Reading a PX domain surface: a designed minibinder, change by change

Let us start with a tryptophan. It sits late in a helix of the target, with lysines close behind it in the chain, so one small patch offers both a broad greasy ring and a cluster of positive charge. Any binder that lands here has to deal with both.

The target is a PX domain-containing protein from Rhabditida, an order of nematodes; PX domains are best known for binding phosphoinositide lipids in membranes. The binder is a minibinder of 71 residues. Everything here, structures and binding outcomes alike, comes from computation, not from measurement.

The target chain: MFSAIDKCILQVYLIKVCIDAYTWTVERRYREFEAFDLKRFEDRKKSFLPPKKLVGNMDPEFLNERRIELEKYIRAVVELDLWLQKKRKRYSLPMLIARFLDFHEYVS

The starting binder: EKIDINSLSKKERKKVLKESLKKLFKIMDKYDKLGKPPPGYKFAGKDENGNYIFVSEDAETEEEMKKRLKN

Predicted complex (target, then binder):
Amino acid sequence: MFSAIDKCILQVYLIKVCIDAYTWTVERRYREFEAFDLKRFEDRKKSFLPPKKLVGNMDPEFLNERRIELEKYIRAVVELDLWLQKKRKRYSLPMLIARFLDFHEYVS
Amino acid sequence: EKIDINSLSKKERKKVLKESLKKLFKIMDKYDKLGKPPPGYKFAGKDENGNYIFVSEDAETEEEMKKRLKN
């Protein structure tokens, strides 16, 4: 038990979501990004999620770099999904990304 | 300046977000018909039907992200 306690550091990423004149924040852990990515990109070759660093992941410099990379990742996925939905004539945010960004809670 | 959505009532949140999403898709439809990216967006490829895909200019495309992560 106590070896796990020494490594229990909670890292939460704050995602600022903006649409039109409105904004809100969502709190997500890296493993929540992993869960989202596995569902969104069933073809694993298409995934571009920044990889998990197994050693030194508590380093402040690594955490800041990861934060920036994850922001770029989720922004790109959102914009891709919006354009794909529009092209498919589905004028809505896909449920998976909507739930990840808490958008679903506000519009349902 | 952006408005924090949580400063609105739940009923108002639902209304304004649905309206905002409709506006977003209207803009995307306009520029898709022109065959041009909307201002502030760039070309990110085509889908299987030949339709243009656009993303924000400051966003990495799927391919750009993969190139960065593979280096």

That tryptophan is Trp83, and in the starting model the binder's Met28, Pro38, Tyr41 and Phe54 all touch it. Elsewhere, the binder's first loop runs along target residues Ala21 to Thr23, with Ile3 and Ile5 pairing backbone to backbone. Its first helix faces target residues Phe103, Tyr106, Lys86 and Tyr91. Its second helix covers Phe48 and the prolines beside it. In each trial, changes are made to the working design, which is replaced only when a variant is predicted to bind better.

Trial 1 is Val55Ile + Met65Phe. Val55, in the binder's second strand, has no lasting contact with the target; Met65, in the second helix, rests against target Phe48. The predicted effect on affinity is beneficial, so this becomes the working design. Ile55 now reaches target Glu79, and Phe65 stays on Phe48, while binder Glu60 loses its salt bridge with Lys72. The likely reason is extra hydrophobic bulk, though the two changes can't be separated.

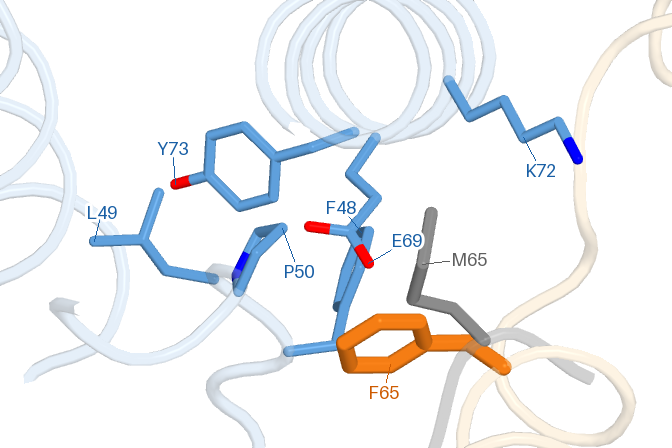
Met65Phe in close-up, with the old side chain in gray, the new one in orange and target residues Phe48, Leu49, Pro50, Glu69, Lys72 and Tyr73 in blue. Only one of the repeated predictions is pictured each time, with dashes for its possible hydrogen bonds; a bond that most other predictions lack is treated as absent in the text.

Trial 2 is Lys14Arg + Lys23Pro, both in the first helix. Lys14 touches target Val107, and Lys23 forms a salt bridge with target Asp20. Predicted binding deteriorates against the working design, which stays as it is. Arg14 moves to His104, Pro23 touches nothing lasting, and binder Ile5, Asn6 and Arg13 all lose Tyr106. Proline carries no charge to offer Asp20, which probably contributes.

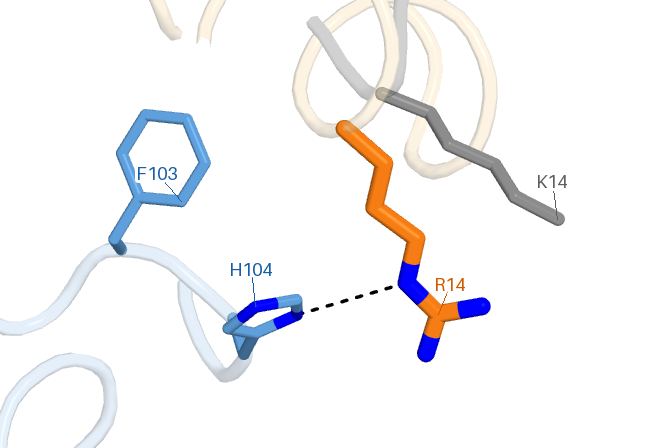
Lys14Arg in close-up, the old binder laid onto the new pose, with target residues Phe103 and His104.

Trial 3 is Phe25Ala + Glu60His + Glu62Ile. Phe25, in the first helix, touches target Leu82, Gln85, Lys86, Tyr91 and Ser92. Glu60, in a loop, grazes Lys72 and Ala76, and Glu62, in the second helix, grazes Lys46. Set against the target, this variant is predicted to be a regression from the working design, and it is dropped. Ala25 keeps only Tyr91, although His60 touches Lys72 and Ile62 gains Phe48 and Leu80. Alanine is simply too small to cover what phenylalanine covered, and that may be much of the story.

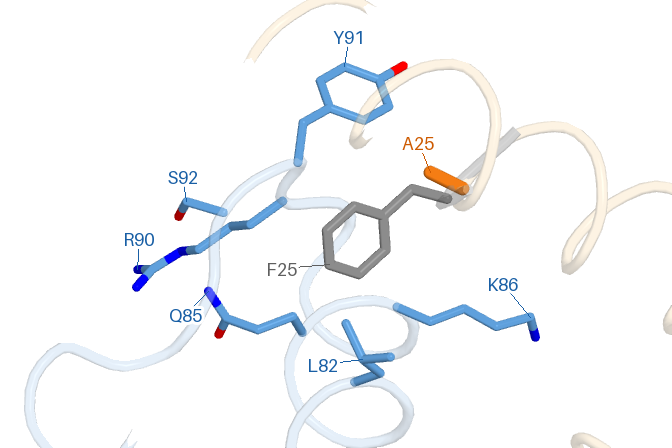
Phe25Ala in close-up, with target residues Leu82, Gln85, Lys86, Arg90, Tyr91 and Ser92.

Trial 4 is Lys22Glu + Met28Phe, again in the first helix. Lys22 has no steady partner; Met28 touches target Leu82, Trp83 and Lys86. As a variant of the working design, this one is predicted to be a stronger binder of the target, and it is carried forward. The contacts are mixed: Glu22 lies near Tyr91, Phe28 keeps only Lys86, and Phe54 lets go of Trp83. One plausible factor is charge, since a glutamate should suit this lysine-rich side of the target better than a lysine does.

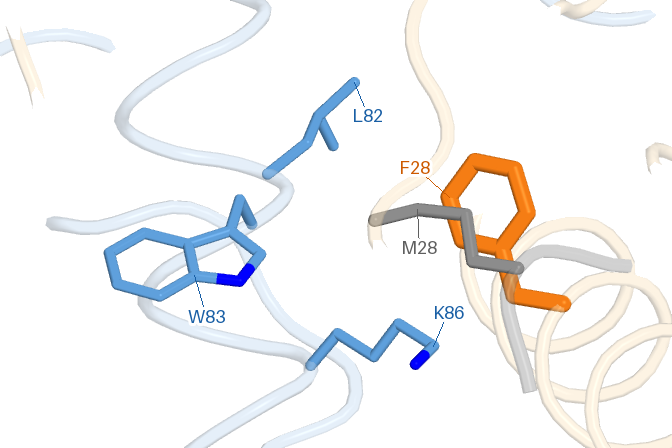
Met28Phe in close-up, with target residues Leu82, Trp83 and Lys86.

Trial 5 is Asn51Leu + Asp58Lys + Phe65Gln. Asn51, in the second strand, grazes target Lys86; Asp58, in a loop, grazes Arg75; Phe65 now touches Glu79 and Leu80. With these changes, the prediction is that the binder may well bind less avidly, and the working design stands. None of the three new side chains holds a steady contact, and the binder settles in a shifted position. Glutamine is polar where a greasy side chain sat, a likely part of the cost.

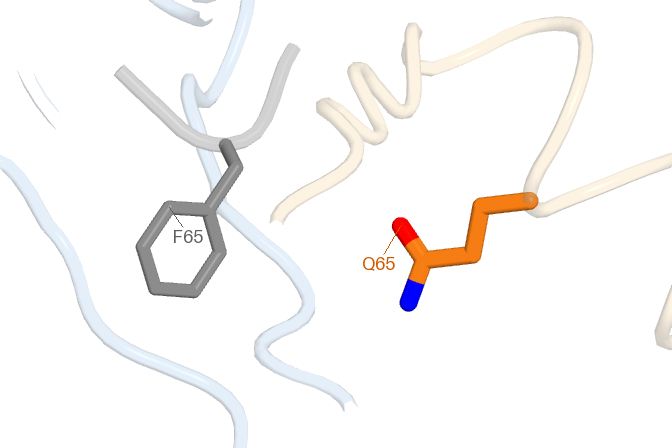
Phe65Gln in close-up, the old binder laid onto the new pose, with no target residue close enough to be drawn.

Trial 6 is Ile3Trp + Arg68Asp. Ile3, in the first loop, pairs through its backbone with target Ala21 and Thr23 and touches Tyr22. Arg68, in the second helix, rests on Phe48. The predicted outcome, with the working design as the point of comparison, is a loss, and a large one. The model can't place this variant reliably, so there are no new contacts to read, and we can't say which change is to blame. Neither is kept.

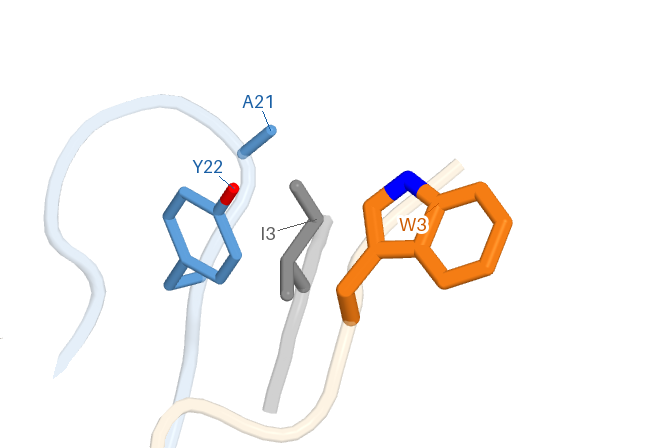
Ile3Trp in close-up, with target residues Ala21 and Tyr22.

Trial 7 is Phe28Tyr + Asp32Ser + Phe65Met. Phe28 touches target Lys86, Asp32 comes just within reach of the same lysine, and Phe65 touches Glu79 and Leu80. The predicted effect on affinity is detrimental, so the working design is unchanged. Tyr28 keeps Lys86, Ser32 touches nothing steady, and Met65 turns to Phe48 and Ala76. Serine gives up a negative charge near a lysine, which may hurt, but three changes came together.

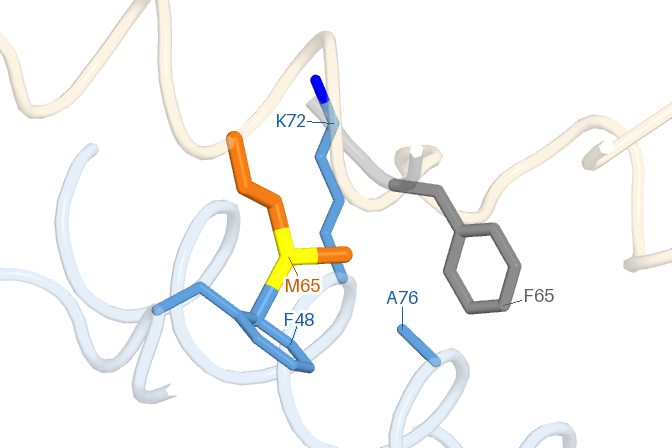
Phe65Met in close-up, the old binder laid onto the new pose, with target residues Phe48, Lys72 and Ala76.

Trial 8 is Ile3Trp + Ala59Ser + Phe65Met. Ile3 and Phe65 have the contacts already described, and Ala59, in a loop, touches target Glu79. Here predicted binding improves over the working design, and this variant takes its place. Trp3 keeps the backbone pairing and Tyr22, Ser59 hydrogen-bonds to Glu79, and Met65 reaches Phe48, Lys72 and Tyr73. The binder shifts too, bringing Ile5 and Arg13 onto Phe103. The new polar contact at Glu79 may help, but the gain belongs to the set. Notice that Trp3 appears here in a better design, so it wasn't enough by itself to sink trial 6.

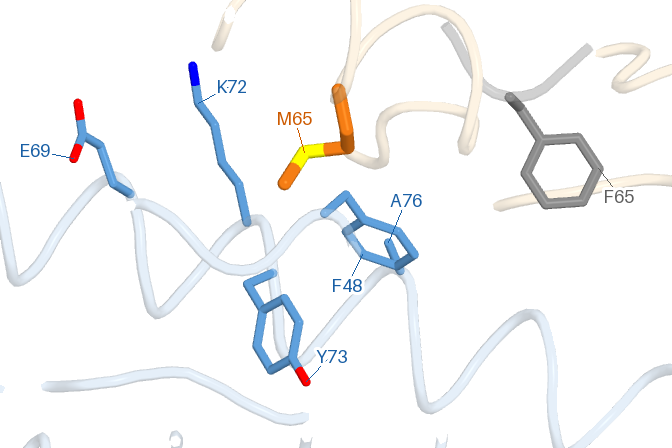
Phe65Met in close-up, the old binder laid onto the new pose, with target residues Phe48, Glu69, Lys72, Tyr73 and Ala76.

Trial 9 is Lys66Leu + Arg68Asp, in the second helix. Lys66 hydrogen-bonds to the backbone of target Lys45 and touches Lys46 and Phe48. Arg68 sits near Lys72, positive beside positive. Against the target, the prediction is a large regression from the working design, which holds its place. No trustworthy arrangement emerges for this variant. Leucine can't make the hydrogen bond that Lys66 makes, which is a reasonable suspicion and no more.

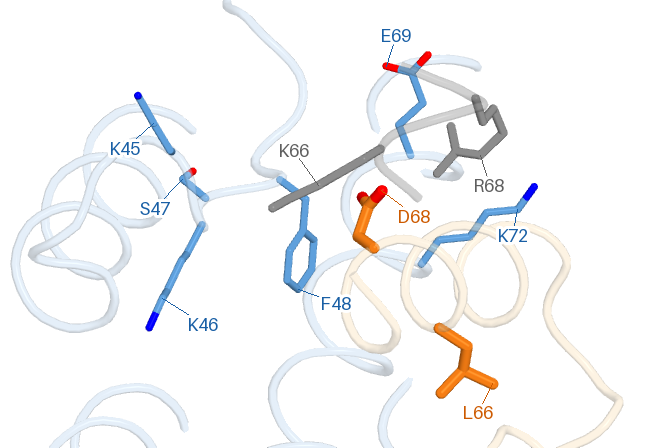
Arg68Asp and Lys66Leu in close-up, the variant laid onto the earlier design's pose, with target residues Lys45, Lys46, Ser47, Phe48, Glu69 and Lys72.

Trial 10 is Leu24Lys + Lys66Leu. Leu24, in the first helix, has no steady contact; Lys66 is as before. As a variant of the working design, this is predicted to be a far weaker binder, and it is set aside. Lys24 actually gains a salt bridge with target Glu79 and touches Leu82, while Leu66 touches nothing lasting. The lost hydrogen bond at Lys45 is again the natural suspect, and the new salt bridge clearly doesn't rescue the design.

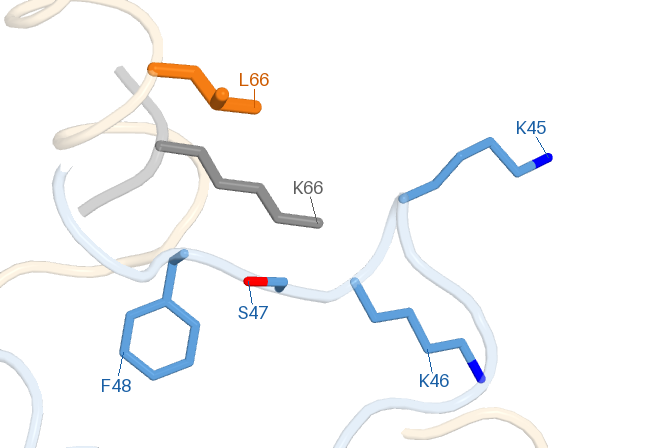
Lys66Leu in close-up, with target residues Lys45, Lys46, Ser47 and Phe48.

Trial 11 is Lys2Arg + Ile5Val + Leu17Gln. Lys2 hydrogen-bonds to the backbone of target Asp20 and touches Ala21 and Thr23. Ile5 pairs with Thr23 and covers Tyr22, Trp24 and Phe103. Leu17, in the first helix, touches Ile19, Ser92, Leu93 and Phe103. With these changes the binder may well bind far less avidly, by the prediction, and nothing is kept. Arg2 holds its place, Val5 loses Phe103, and Gln17 hydrogen-bonds to the backbone of Asp102 and His104. A polar side chain in a largely greasy pocket is a likely problem.

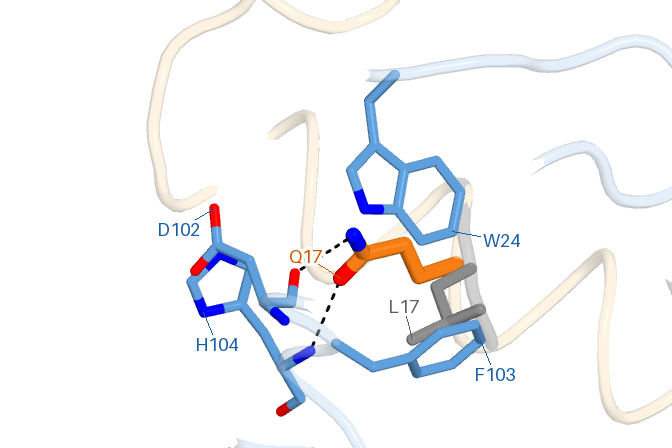
Leu17Gln in close-up, the old binder laid onto the new pose, with target residues Trp24, Asp102, Phe103 and His104.

Trial 12 is Leu17Met + Phe25Leu + Asp58Leu. Leu17 has the contacts just listed, Phe25 touches target Gln85, Lys86 and Tyr91, and Asp58 grazes Arg75. The predicted binding outcome, next to the working design, is a heavy loss, and the working design remains. The variant's position is too uncertain to interpret. All three replacements are hydrophobic, so greasiness alone is evidently not enough.

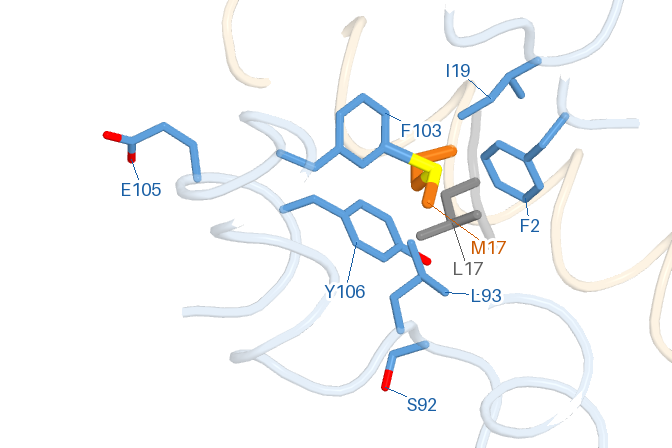
Leu17Met in close-up, with target residues Phe2, Ile19, Ser92, Leu93, Phe103, Glu105 and Tyr106.

Trial 13 is Glu1Val + Ile5Thr + Lys66Glu. Glu1 grazes target Ala21; Ile5 and Lys66 keep the roles we have seen. The predicted effect on affinity is strongly detrimental, and the changes are discarded. Once more the model offers no dependable placement. Glu66 would put a negative charge where a positive one sat, and Thr5 is smaller and more polar than isoleucine; either could matter.

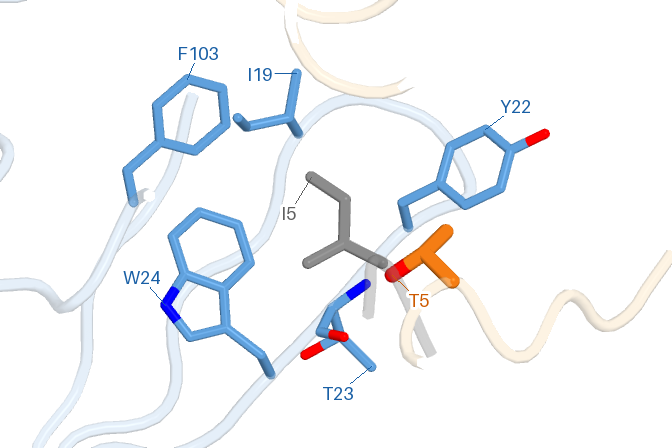
Ile5Thr in close-up, the variant laid onto the earlier design's pose, with target residues Ile19, Tyr22, Thr23, Trp24 and Phe103.

Trial 14 is Phe25Leu + Arg68Ala. Phe25 touches Gln85, Lys86 and Tyr91, and Arg68 sits near Lys72. Predicted binding deteriorates against the working design, which is retained. Leu25 keeps those three contacts and adds Leu82, and Ala68 touches Phe48, but the binder shifts and both Ile5 and Arg13 lose Phe103. Leucine has no aromatic ring to set against Tyr91, which may count.

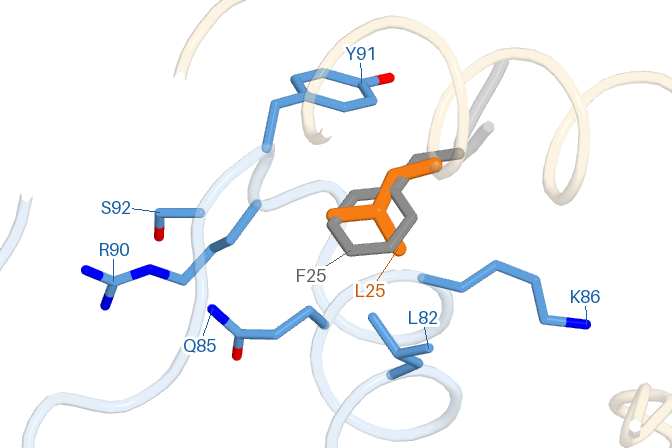
Phe25Leu in close-up, the old binder laid onto the new pose, with target residues Leu82, Gln85, Lys86, Arg90, Tyr91 and Ser92.

Trial 15 is Trp3Leu + Val16Ile + Leu21Phe. Trp3 pairs with Ala21 and Thr23 and touches Tyr22; Val16, in the first helix, also touches Tyr22; Leu21 touches Tyr91 and Ser92. Against the target, this is predicted to be a large regression from the working design, and it goes no further. Yet Leu3 and Ile16 keep their contacts, and Phe21 adds Leu82 and Leu93. The contacts don't explain this result.

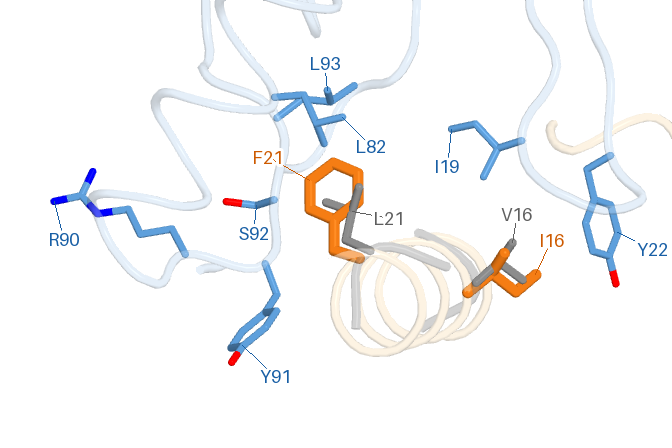
Leu21Phe and Val16Ile in close-up, with target residues Ile19, Tyr22, Leu82, Arg90, Tyr91, Ser92 and Leu93.

Trial 16 is Ile27Lys + Arg68Asp. Ile27, in the first helix, has no steady target contact, and Arg68 is still beside Lys72. As a variant of the working design, it is predicted to be a much weaker binder, so the working design continues. Neither new side chain finds a partner, the binder moves, and Glu62 and Met65 both lose Phe48. Simple charge logic would favor an aspartate near Lys72, so the contacts leave the cause open.

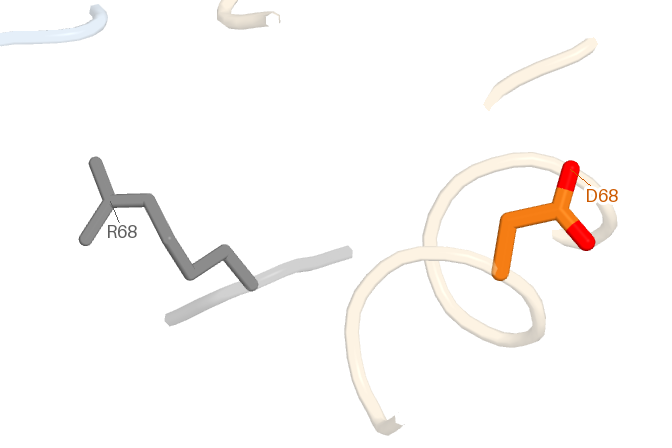
Arg68Asp in close-up, the old binder laid onto the new pose, with no target residue close enough to be drawn.

Trial 17 is Leu24Lys + Arg68Asp, at two positions we know: Leu24 without a steady contact, Arg68 near Lys72. With this pair, the binder may well bind the target far less avidly, the prediction says, and the pair is rejected. Lys24 again forms its salt bridge with Glu79, but Ile55 and Ser59 lose that same glutamate, and Asp68 touches nothing steady. The new bridge may come at the expense of older contacts.

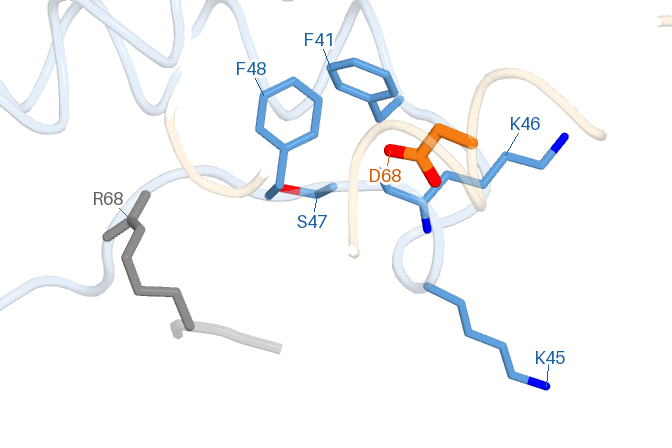
Arg68Asp in close-up, the old binder laid onto the new pose, with target residues Phe41, Lys45, Lys46, Ser47 and Phe48.

Trial 18 is Asn49Asp + Arg68Asp. Asn49, in a loop, has no steady target contact, and Arg68 is where we left it. The predicted outcome, compared with the working design, is a large loss, and the working design stays. Asp49 also touches nothing, Asp68 only grazes Lys46 and Phe48, and the shifted binder loses Phe103 from Ile5 and Arg13. Why so large a drop, the contacts don't say.

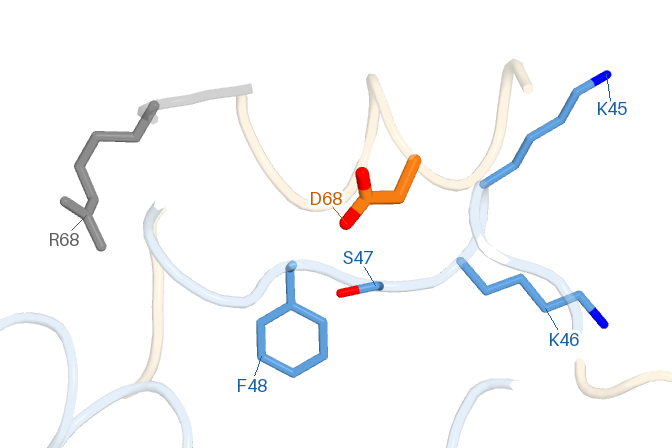
Arg68Asp in close-up, the old binder laid onto the new pose, with target residues Lys45, Lys46, Ser47 and Phe48.

Trial 19 is Ser20Val + Phe25Met, both in the first helix. Ser20 hydrogen-bonds to target Asp20, and Phe25 touches Gln85, Lys86 and Tyr91. The predicted effect on affinity is detrimental, and neither change is adopted. Val20 touches Ile19 and Asp20, Met25 keeps Lys86 and Tyr91, and Lys23 loses its salt bridge with Asp20. Valine's side chain can't hydrogen-bond, so Asp20 is probably left less well satisfied.

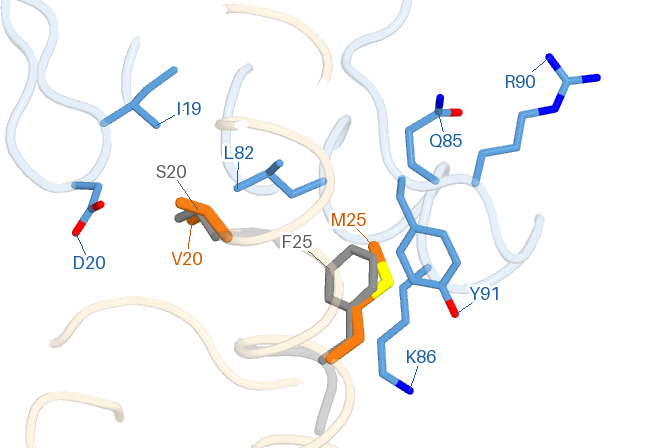
Phe25Met and Ser20Val in close-up, with target residues Ile19, Asp20, Leu82, Gln85, Lys86, Arg90 and Tyr91.

So the best design is the one from trial 8. It differs from the start by Ile3Trp, Lys22Glu, Met28Phe, Val55Ile and Ala59Ser, with position 65 back to methionine, and it is predicted to bind far better than the starting binder.

The final binder: EKWDINSLSKKERKKVLKESLEKLFKIFDKYDKLGKPPPGYKFAGKDENGNYIFISEDSETEEEMKKRLKN

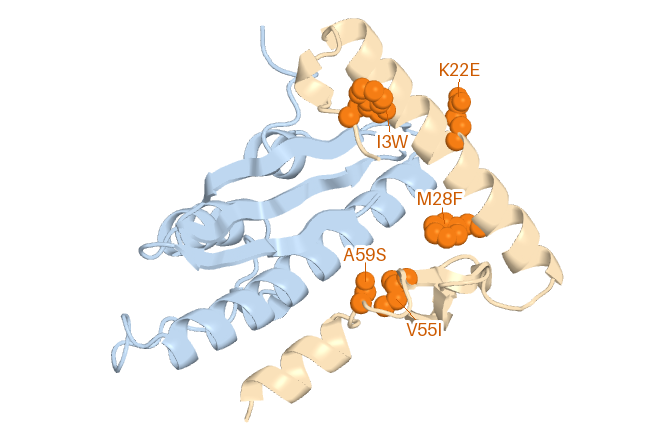
The whole final complex, with the target in pale blue, the binder in pale orange, and the side chains that differ from the start as orange spheres.

What does this target want, then, as far as the predictions go? Along target residues Ala21 to Thr23, they favor a first loop that pairs backbone to backbone, with tryptophan at binder position 3 and isoleucine at 5. Both threonine and valine at 5 appear only in much weaker variants, always in company. Next to Asp20, they favor keeping Lys2, Ser20 and Lys23, which supply hydrogen bonds and charge.

On the first helix, the predictions favor leucine at 17, facing Phe103 and Leu93, and phenylalanine at 25, facing Lys86 and Tyr91. Alanine, leucine and methionine at 25 all come out worse, though never tested alone. Phenylalanine at 28 and glutamate at 22 arrive together in a better design, so they share the credit.

On the second helix, position 65 wants a hydrophobic side chain: phenylalanine and methionine both feature in improved designs, while glutamine does not. Lysine at 66 looks worth protecting for its hydrogen bond to the backbone of Lys45. Avoid aspartate at 68: every variant carrying it is predicted to be far worse, whatever its partner, even though the neighboring Lys72 seems to invite a negative charge. And be wary of a new salt bridge as a selling point. Lysine at 24 gains one with Glu79 each time, and each time the design as a whole is predicted to lose badly.